# A nanobody against the sulfurtransferase subunit TusB

The starting design, a nanobody of 119 residues, lay with its three CDR loops across an acidic face of TusB, a sulfurtransferase complex subunit from Halobacteria. Numbering runs sequentially along each chain and follows no antibody scheme.

Target sequence: MLYLIDEPMADIGLRTAAGDPEAVVVLLQDGVYLTPEIDADLYAVEKDVAVRGVDLPTEIESVSYDAVVELIVENEVKNFA

Starting nanobody: QVQLVESGGGLVQPGGSLRLSCAASGSKHRPKLMGWYRQAPGEQRESVASMYMGGTANYADSVKGRFTISRDNAKNTVALQMNSLKPEDTAVYYCHAENLSGSGNIHYWGQGTQVTVSS

A model of the two together, with the target as the first chain:
Amino acid sequence: MLYLIDEPMADIGLRTAAGDPEAVVVLLQDGVYLTPEIDADLYAVEKDVAVRGVDLPTEIESVSYDAVVELIVENEVKNFA
Amino acid sequence: QVQLVESGGGLVQPGGSLRLSCAASGSKHRPKLMGWYRQAPGEQRESVASMYMGGTANYADSVKGRFTISRDNAKNTVALQMNSLKPEDTAVYYCHAENLSGSGNIHYWGQGTQVTVSS
Repeated sequence: MLYLIDEPMADIGLRTAAGDPEAVVVLLQDGVYLTPEIDADLYAVEKDVAVRGVDLPTEIESVSYDAVVELIVENEVKNFA
Repeated sequence: QVQLVESGGGLVQPGGSLRLSCAASGSKHRPKLMGWYRQAPGEQRESVASMYMGGTANYADSVKGRFTISRDNAKNTVALQMNSLKPEDTAVYYCHAENLSGSGNIHYWGQGTQVTVSS
């Protein structure tokens, strides 16, 4: 399951993703400030990271919006953004 | 570093079956795409089958109905069940993985495993 996470709904979004052993999480907009402590594949949108000056932890991979579209096309999506 | 290790190749008679397996190690995230390519002598490498992390599979027309790709996302493995093998399927089969990256997707290749279909 693909989880799109922005800061306002991040608590419920990340709690939902934590219950999914196949969770893929994309942090976008202000969600890129978060450092989730869940067992999931963690991505952050590189444009949102760059404009905010965020230093991502090594476990979070920076990806383009084009890569996010590739994920959206191929996965069932839960939007918490 | 991501490393792909293939197994399961060999010699089989026409109409026979083989199962290829490939494990990806060293990947921080599940590959977006895993699959199989093949190359016969004197030919270009061609896509055989691929599977996205979400389970969508694609097959070359020449193998549809005979080959089945599967993934185990928990183990980062991909397998190719090859049934009704034909001499035309003789090739070196390569495991392939594609990981998402900020500067463009990164492609990884296995060492290849020989499949020979001969009477």

All structures and binding effects described here were inferred by computation, and none was observed experimentally.

In CDR1, Lys28, Arg30 and Lys32 formed salt bridges with the target's Glu61, Asp41 and Glu70, respectively, while His29 rested on the strand carrying Asp41, Leu42 and Tyr43. In CDR2, Tyr52 and Met53 met the target's helical Glu74 and Leu71. CDR3 placed Leu100 against the target's Tyr43 and Leu71, and Gly102 paired backbone to backbone with its Ser62. Each mutant was compared with its parent, the best design up to that point.

## The target's strands and neighbouring helix

The mutant combining K28S, M53W and S101Y ranked far worse than the starting design. Serine removed the charge that had paired with the target's Glu61, and bulky rings arrived beside its Leu71 and Ser62. No reliable pose emerged, so the cause remained open.

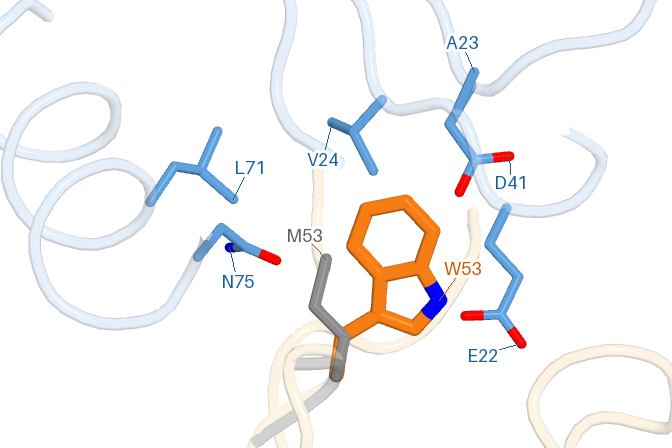
M53W overlaid on the parent's pose near the target's Val24 and Leu71, with the old side chain gray, the new one orange and target residues blue. These views use one predicted model apiece and draw its polar contacts as dashes; the description keeps to bonds found in a majority of the models.

With H29Y and G102T, the modelled interaction became much weaker, and the binder could not be placed with confidence. His29 had hydrogen-bonded to the backbone of the target's Leu42, and Gly102 to that of Ser62. Either larger residue may have crowded these close approaches.

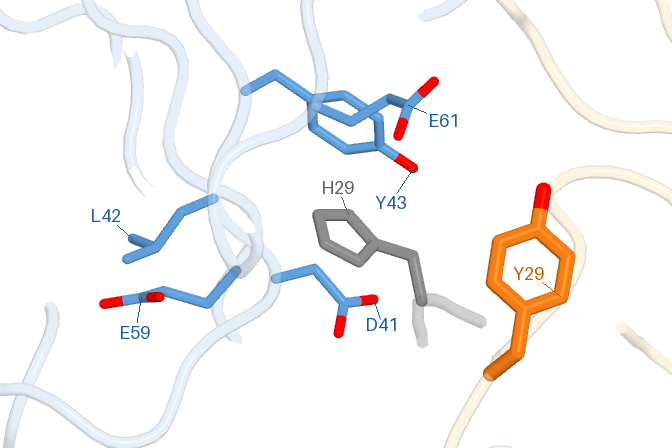
H29Y overlaid on the parent's pose beside the target's Asp41, Leu42, Tyr43 and Glu61.

T56S left the ranking essentially unchanged, and the parent was kept. Both threonine and serine only grazed the target's Glu74, so the lost methyl group apparently mattered little.

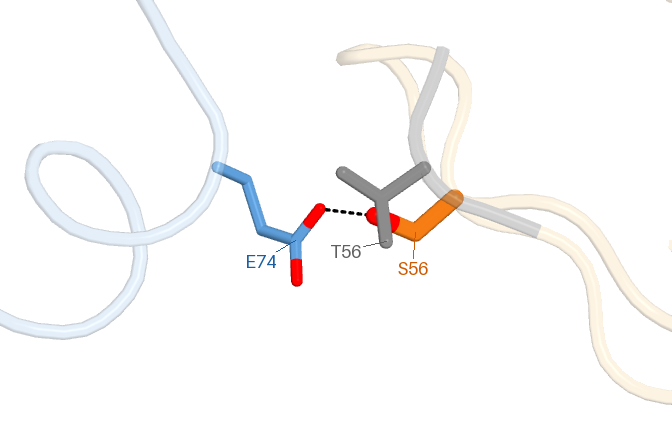
T56S beside the target's Glu74.

A mutant carrying H29L, Y52R and S101Y was expected to be a much weaker binder. Leucine could not make histidine's side-chain hydrogen bond, arginine replaced a ring lying on the target's Glu74, and tyrosine enlarged a marginal contact. The pose was too uncertain to tell these effects apart.

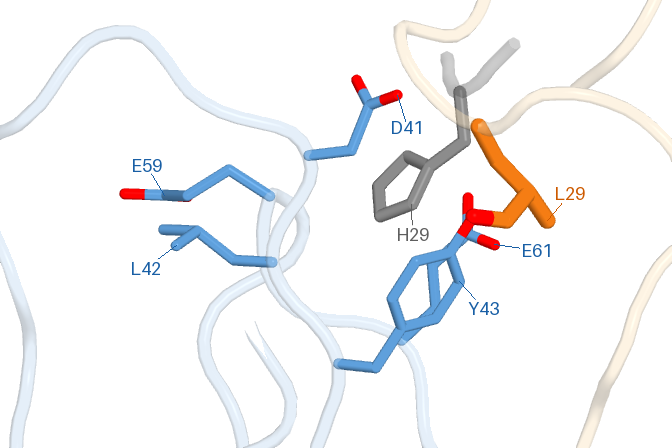
H29L beside the target's Asp41, Leu42, Tyr43 and Glu61.

## The helix bearing Glu70, Leu71 and Glu74

K32R with Y52K strengthened the modelled interaction, and this mutant became the parent. Arg32 kept the salt bridge to the target's Glu70 and also lay against that side chain. Lys52 retained tyrosine's packing on the target's Glu74 while adding a salt bridge. Long cationic side chains suit exposed glutamates because they offer both a hydrocarbon stem and an opposite charge, although neither substitution was tested alone.

Elsewhere, the binder's Gly54, Ser101 and Gly102 gained hydrogen bonds to the target's Glu74, Glu61 and Ser64, respectively. The target's Glu70 lost a hydrogen bond from the binder's Asn105, but also its close approach to the like-charged Glu98.

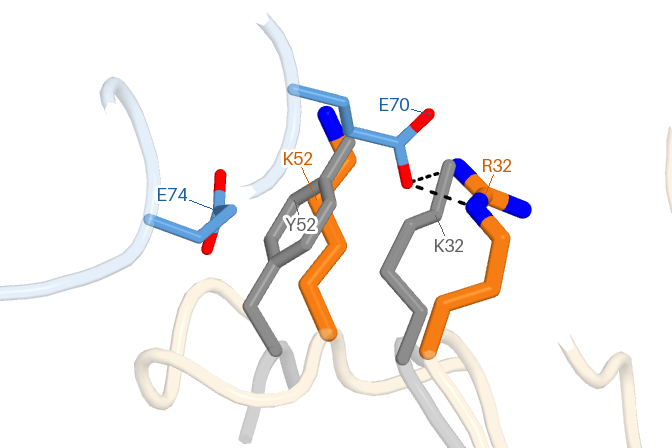
K32R and Y52K beside the target's Glu70 and Glu74.

R32G, G54L and L100W together ranked far below this parent and yielded no dependable pose. Glycine gave up the salt bridge to the target's Glu70. The other substitutions added bulk where Gly54 had reached its Glu74 and where Leu100 had fitted among its Tyr43, Ala67 and Leu71.

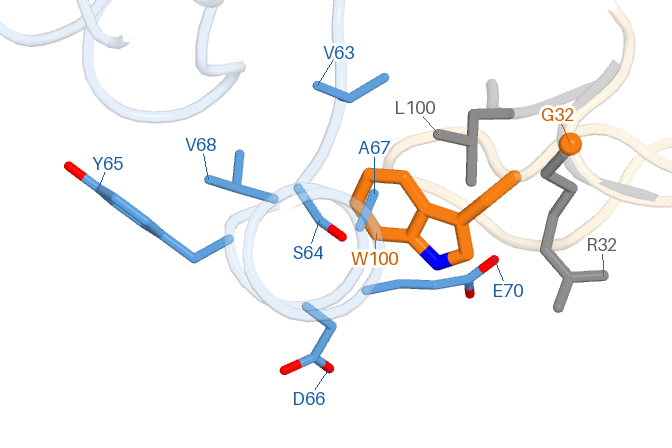
L100W and R32G overlaid on the parent's pose near the target's Val63, Ala67 and Glu70.

The pair M53H and S103H also weakened the modelled interaction greatly, leaving the placement unresolved. A polar ring may have suited the target's Leu71 less well than flexible, nonpolar methionine. Ser103 had only brushed the target's Glu46 and Ser64, and its share could not be separated.

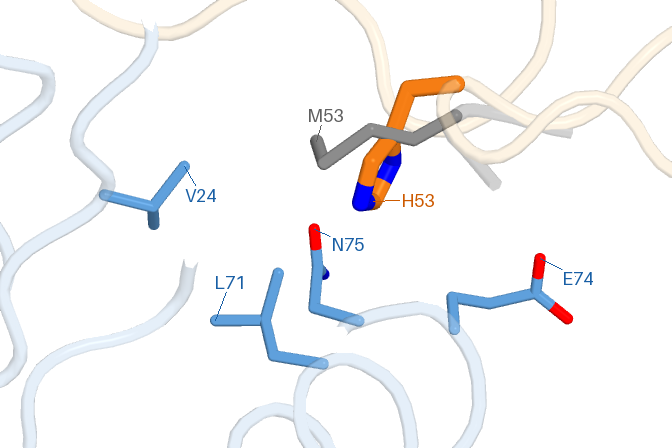
M53H overlaid on the parent's pose near the target's Val24, Leu71 and Glu74.

Combining G54D, L100E and S103R gave a far worse ranking and no trustworthy pose. Aspartate brought negative charge toward the target's Glu74, and glutamate replaced a leucine on a hydrophobic patch close to its Glu70. Repulsion was a plausible contributor, though the arginine could also have mattered.

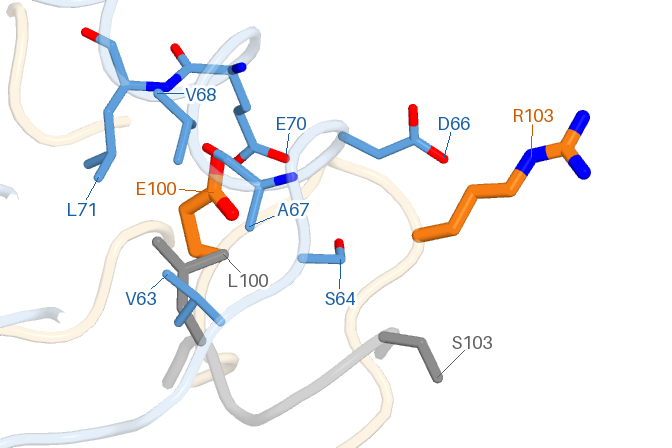
L100E and S103R overlaid on the parent's pose near the target's Ser64, Ala67, Glu70 and Leu71.

## Asp41 and the edges of the site

The K28H, R30Y and S103H mutant was predicted to bind much more weakly, with no settled pose. Lys28 and Ser103 made only light contact in this parent. Arg30, however, held the salt bridge to the target's Asp41 and hydrogen bonds to the backbone of its Glu22 and Ala23, making that loss a likely factor.

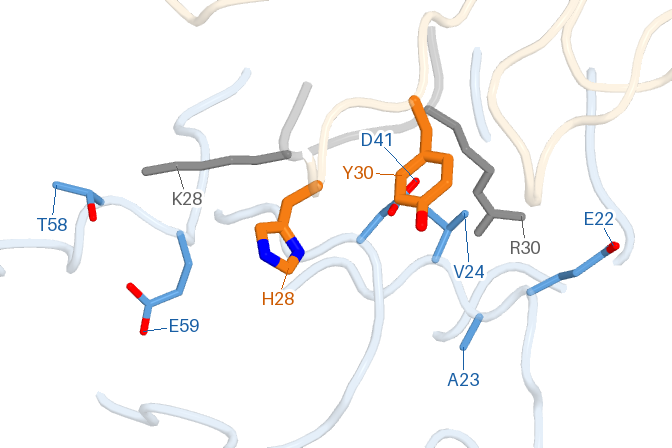
R30Y and K28H overlaid on the parent's pose near the target's Glu22, Asp41 and Thr58.

S103R alone ranked worse and could not be positioned reliably. Serine's faint contacts with the target's Glu46 and Ser64 did not explain this, but evidently added positive charge was not enough, even on an acidic face.

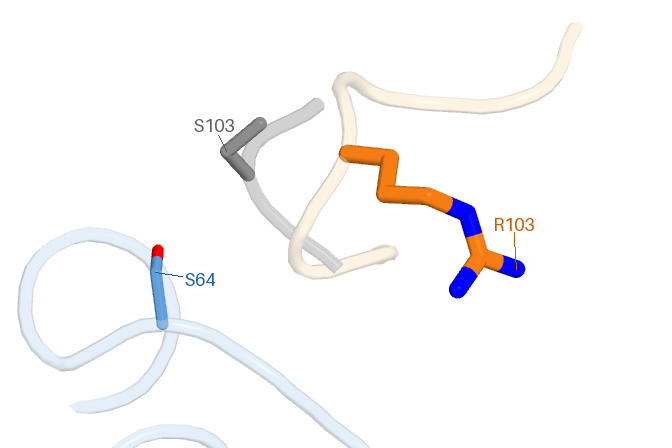
S103R overlaid on the parent's pose beside the target's Ser64.

R30A with L100I made the modelled interaction far weaker and the pose uncertain. Alanine could not bridge to the target's Asp41. Isoleucine remained hydrophobic, but branches closer to the backbone than leucine and may have fitted differently against the target's Ala67 and Leu71.

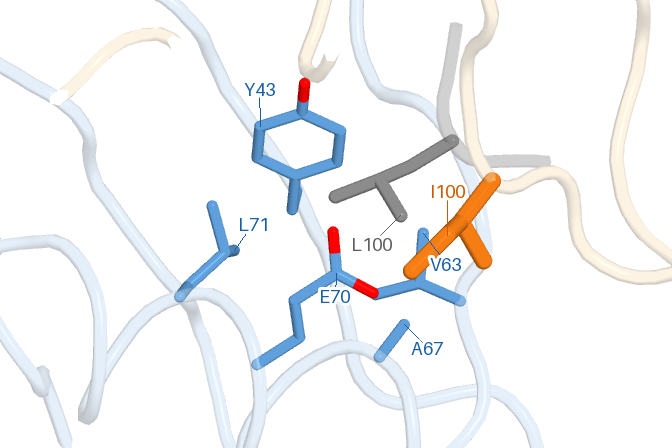
L100I overlaid on the parent's pose near the target's Tyr43, Ala67 and Leu71.

G54R was expected to be a weaker binder than the parent, and no clear pose was found. Gly54 had contacted the target's Glu74 through its backbone. Despite the complementary charge, arginine may have lacked room or disturbed a loop shape that glycine allowed.

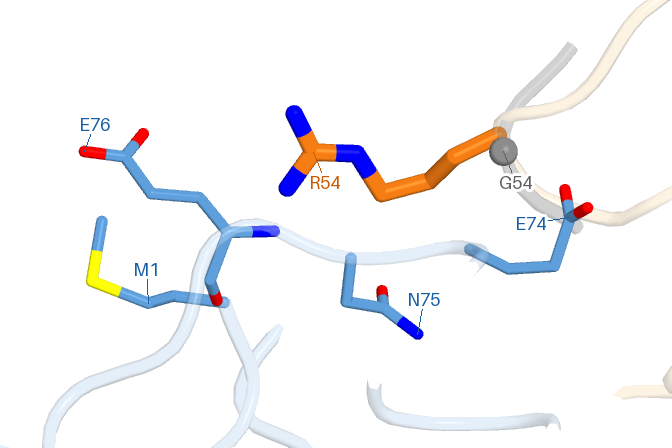
G54R overlaid on the parent's pose near the target's Glu74, Asn75 and Glu76.

The combination of K28L, S101K and G102V ranked much worse, without a credible placement. Lys28 had been peripheral, whereas Ser101 had hydrogen-bonded to the target's Glu61 and Gly102 to its Ser62 and Ser64. Larger side chains may have forced this stretch of CDR3 away.

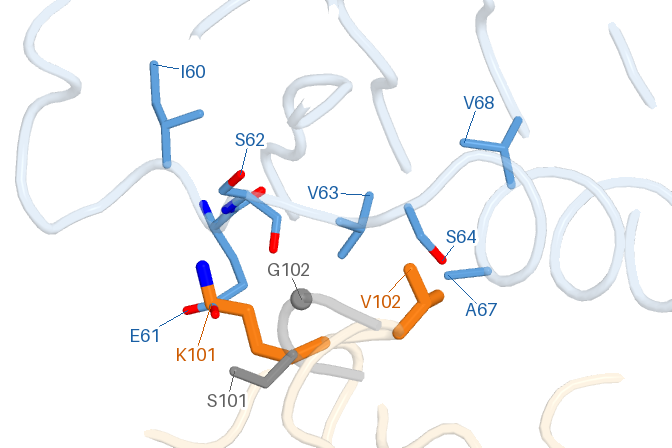
G102V and S101K overlaid on the parent's pose near the target's Glu61, Ser62 and Ser64.

## CDR1 between Asp41 and Glu70

H29V, R32Y and S103H together strengthened the modelled interaction, and all were carried into a new parent. Val29 still packed on the target's Asp41 and Tyr43, without histidine's hydrogen bond to Leu42. Tyr32 exchanged the salt bridge to the target's Glu70 for a hydrogen bond, and its broad ring covered both Glu70 and Glu74. His103 only skimmed the target's Glu46.

The binder's Lys28 regained its salt bridge to Glu61, while its Met53, Leu100 and Ser101 lost contacts with Leu71, Tyr43 and Glu61, respectively. No substitution could be credited individually, but S103H, present earlier in poorly ranked mutants, was tolerated in this company.

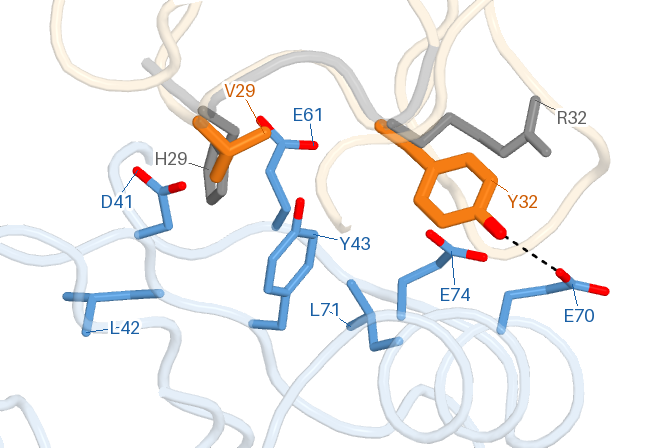
H29V and R32Y near the target's Asp41, Tyr43, Glu70 and Glu74.

R30E weakened the modelled interaction. The binder adopted a different pose, with Glu30 hydrogen-bonded to the target's Ser64 and resting on its Ala67. Reversing the charge probably turned attraction to the target's Asp41 into repulsion.

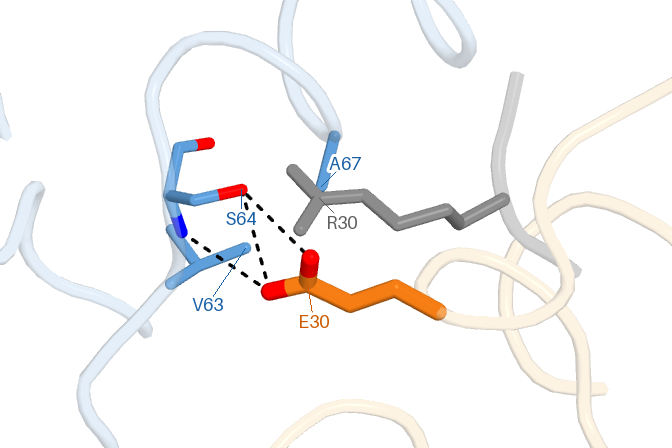
R30E near the target's Val63, Ser64 and Ala67, with the parent overlaid on the mutant's pose.

With Y32N, L100K and S101I, the ranking fell steeply and no convincing pose remained. Asparagine lacked the ring that had covered the target's Glu70 and Glu74, lysine brought charge to its nonpolar Ala67 and Leu71, and isoleucine added bulk near its Ser64. Any of these could have contributed.

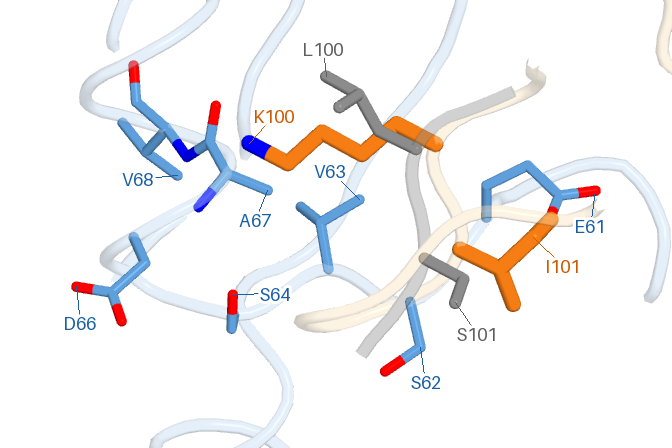
S101I and L100K overlaid on the parent's pose near the target's Ser62, Ser64 and Ala67.

R30K was expected to be a stronger binder and became the parent. Lysine kept the salt bridge, packing and backbone hydrogen bond to the target's Asp41, but gave up arginine's contacts with Glu22. The binder's Met53 returned to Leu71, and its Ser101 paired with the backbone of Ser64. The slimmer cation may have let the other loops settle more closely.

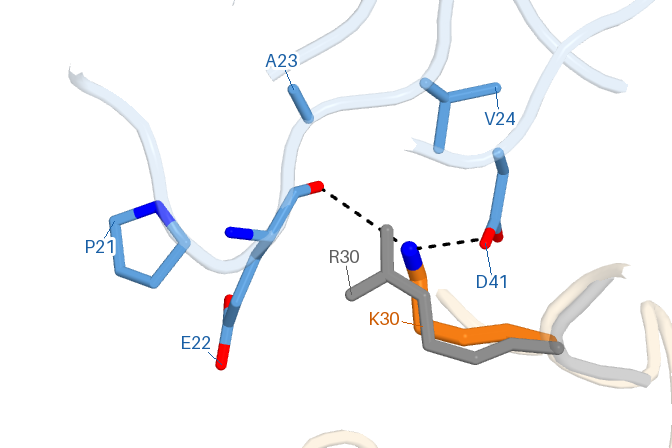
R30K near the target's Glu22, Ala23 and Asp41.

K30E with G55N ranked far worse and had no well-defined pose. Gly55 had made only slight contact with the target's Glu74. Glutamate again replaced the cation facing its Asp41, consistent with the earlier charge reversal, though asparagine may have added to the loss.

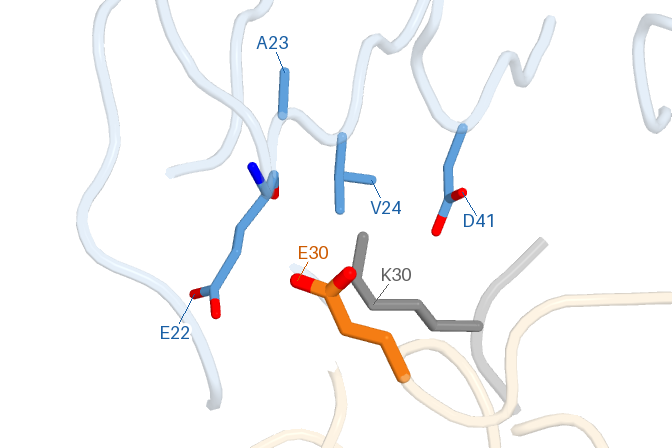
K30E overlaid on the parent's pose near the target's Glu22 and Asp41.

## The whole interface

The best design overall was the R30K mutant, which differed from the start by H29V, R30K, K32Y, Y52K and S103H. It ranked far better than the starting design, and its interface was predicted with moderate confidence.

Final nanobody: QVQLVESGGGLVQPGGSLRLSCAASGSKVKPYLMGWYRQAPGEQRESVASMKMGGTANYADSVKGRFTISRDNAKNTVALQMNSLKPEDTAVYYCHAENLSGHGNIHYWGQGTQVTVSS

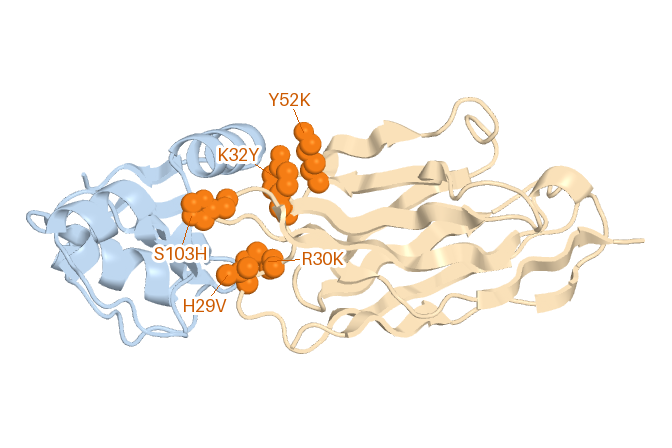
The final complex, with the target pale blue, the binder pale orange and side chains that differ from the start shown as orange spheres.

The predictions favored a cation at binder position 30 facing the target's Asp41, with lysine ahead of arginine. In the best design, Lys28 paired with the target's Glu61, and compact Val29 lay on its Asp41 and Tyr43. The target's Glu70 and Glu74 were met by side chains large enough to lie across them, Tyr32 and Lys52, supported by hydrogen bonds from Gly54 and Thr56. Nonpolar Met53 and Leu100 covered the patch around the target's Leu71. Small Ser101 and Gly102 paired with the backbone of its Ser64 and Ser62, and His103 hydrogen-bonded to its Glu46.

The clearest things to avoid, each tested alone, were glutamate at binder position 30 and arginine at 54 or 103. Replacing Met53, Leu100 or Gly102 was also disfavored, though only in combinations. Overall, the predictions favored positive charge at particular acids, nonpolar cover for the target's Leu71, and small residues where the backbones met.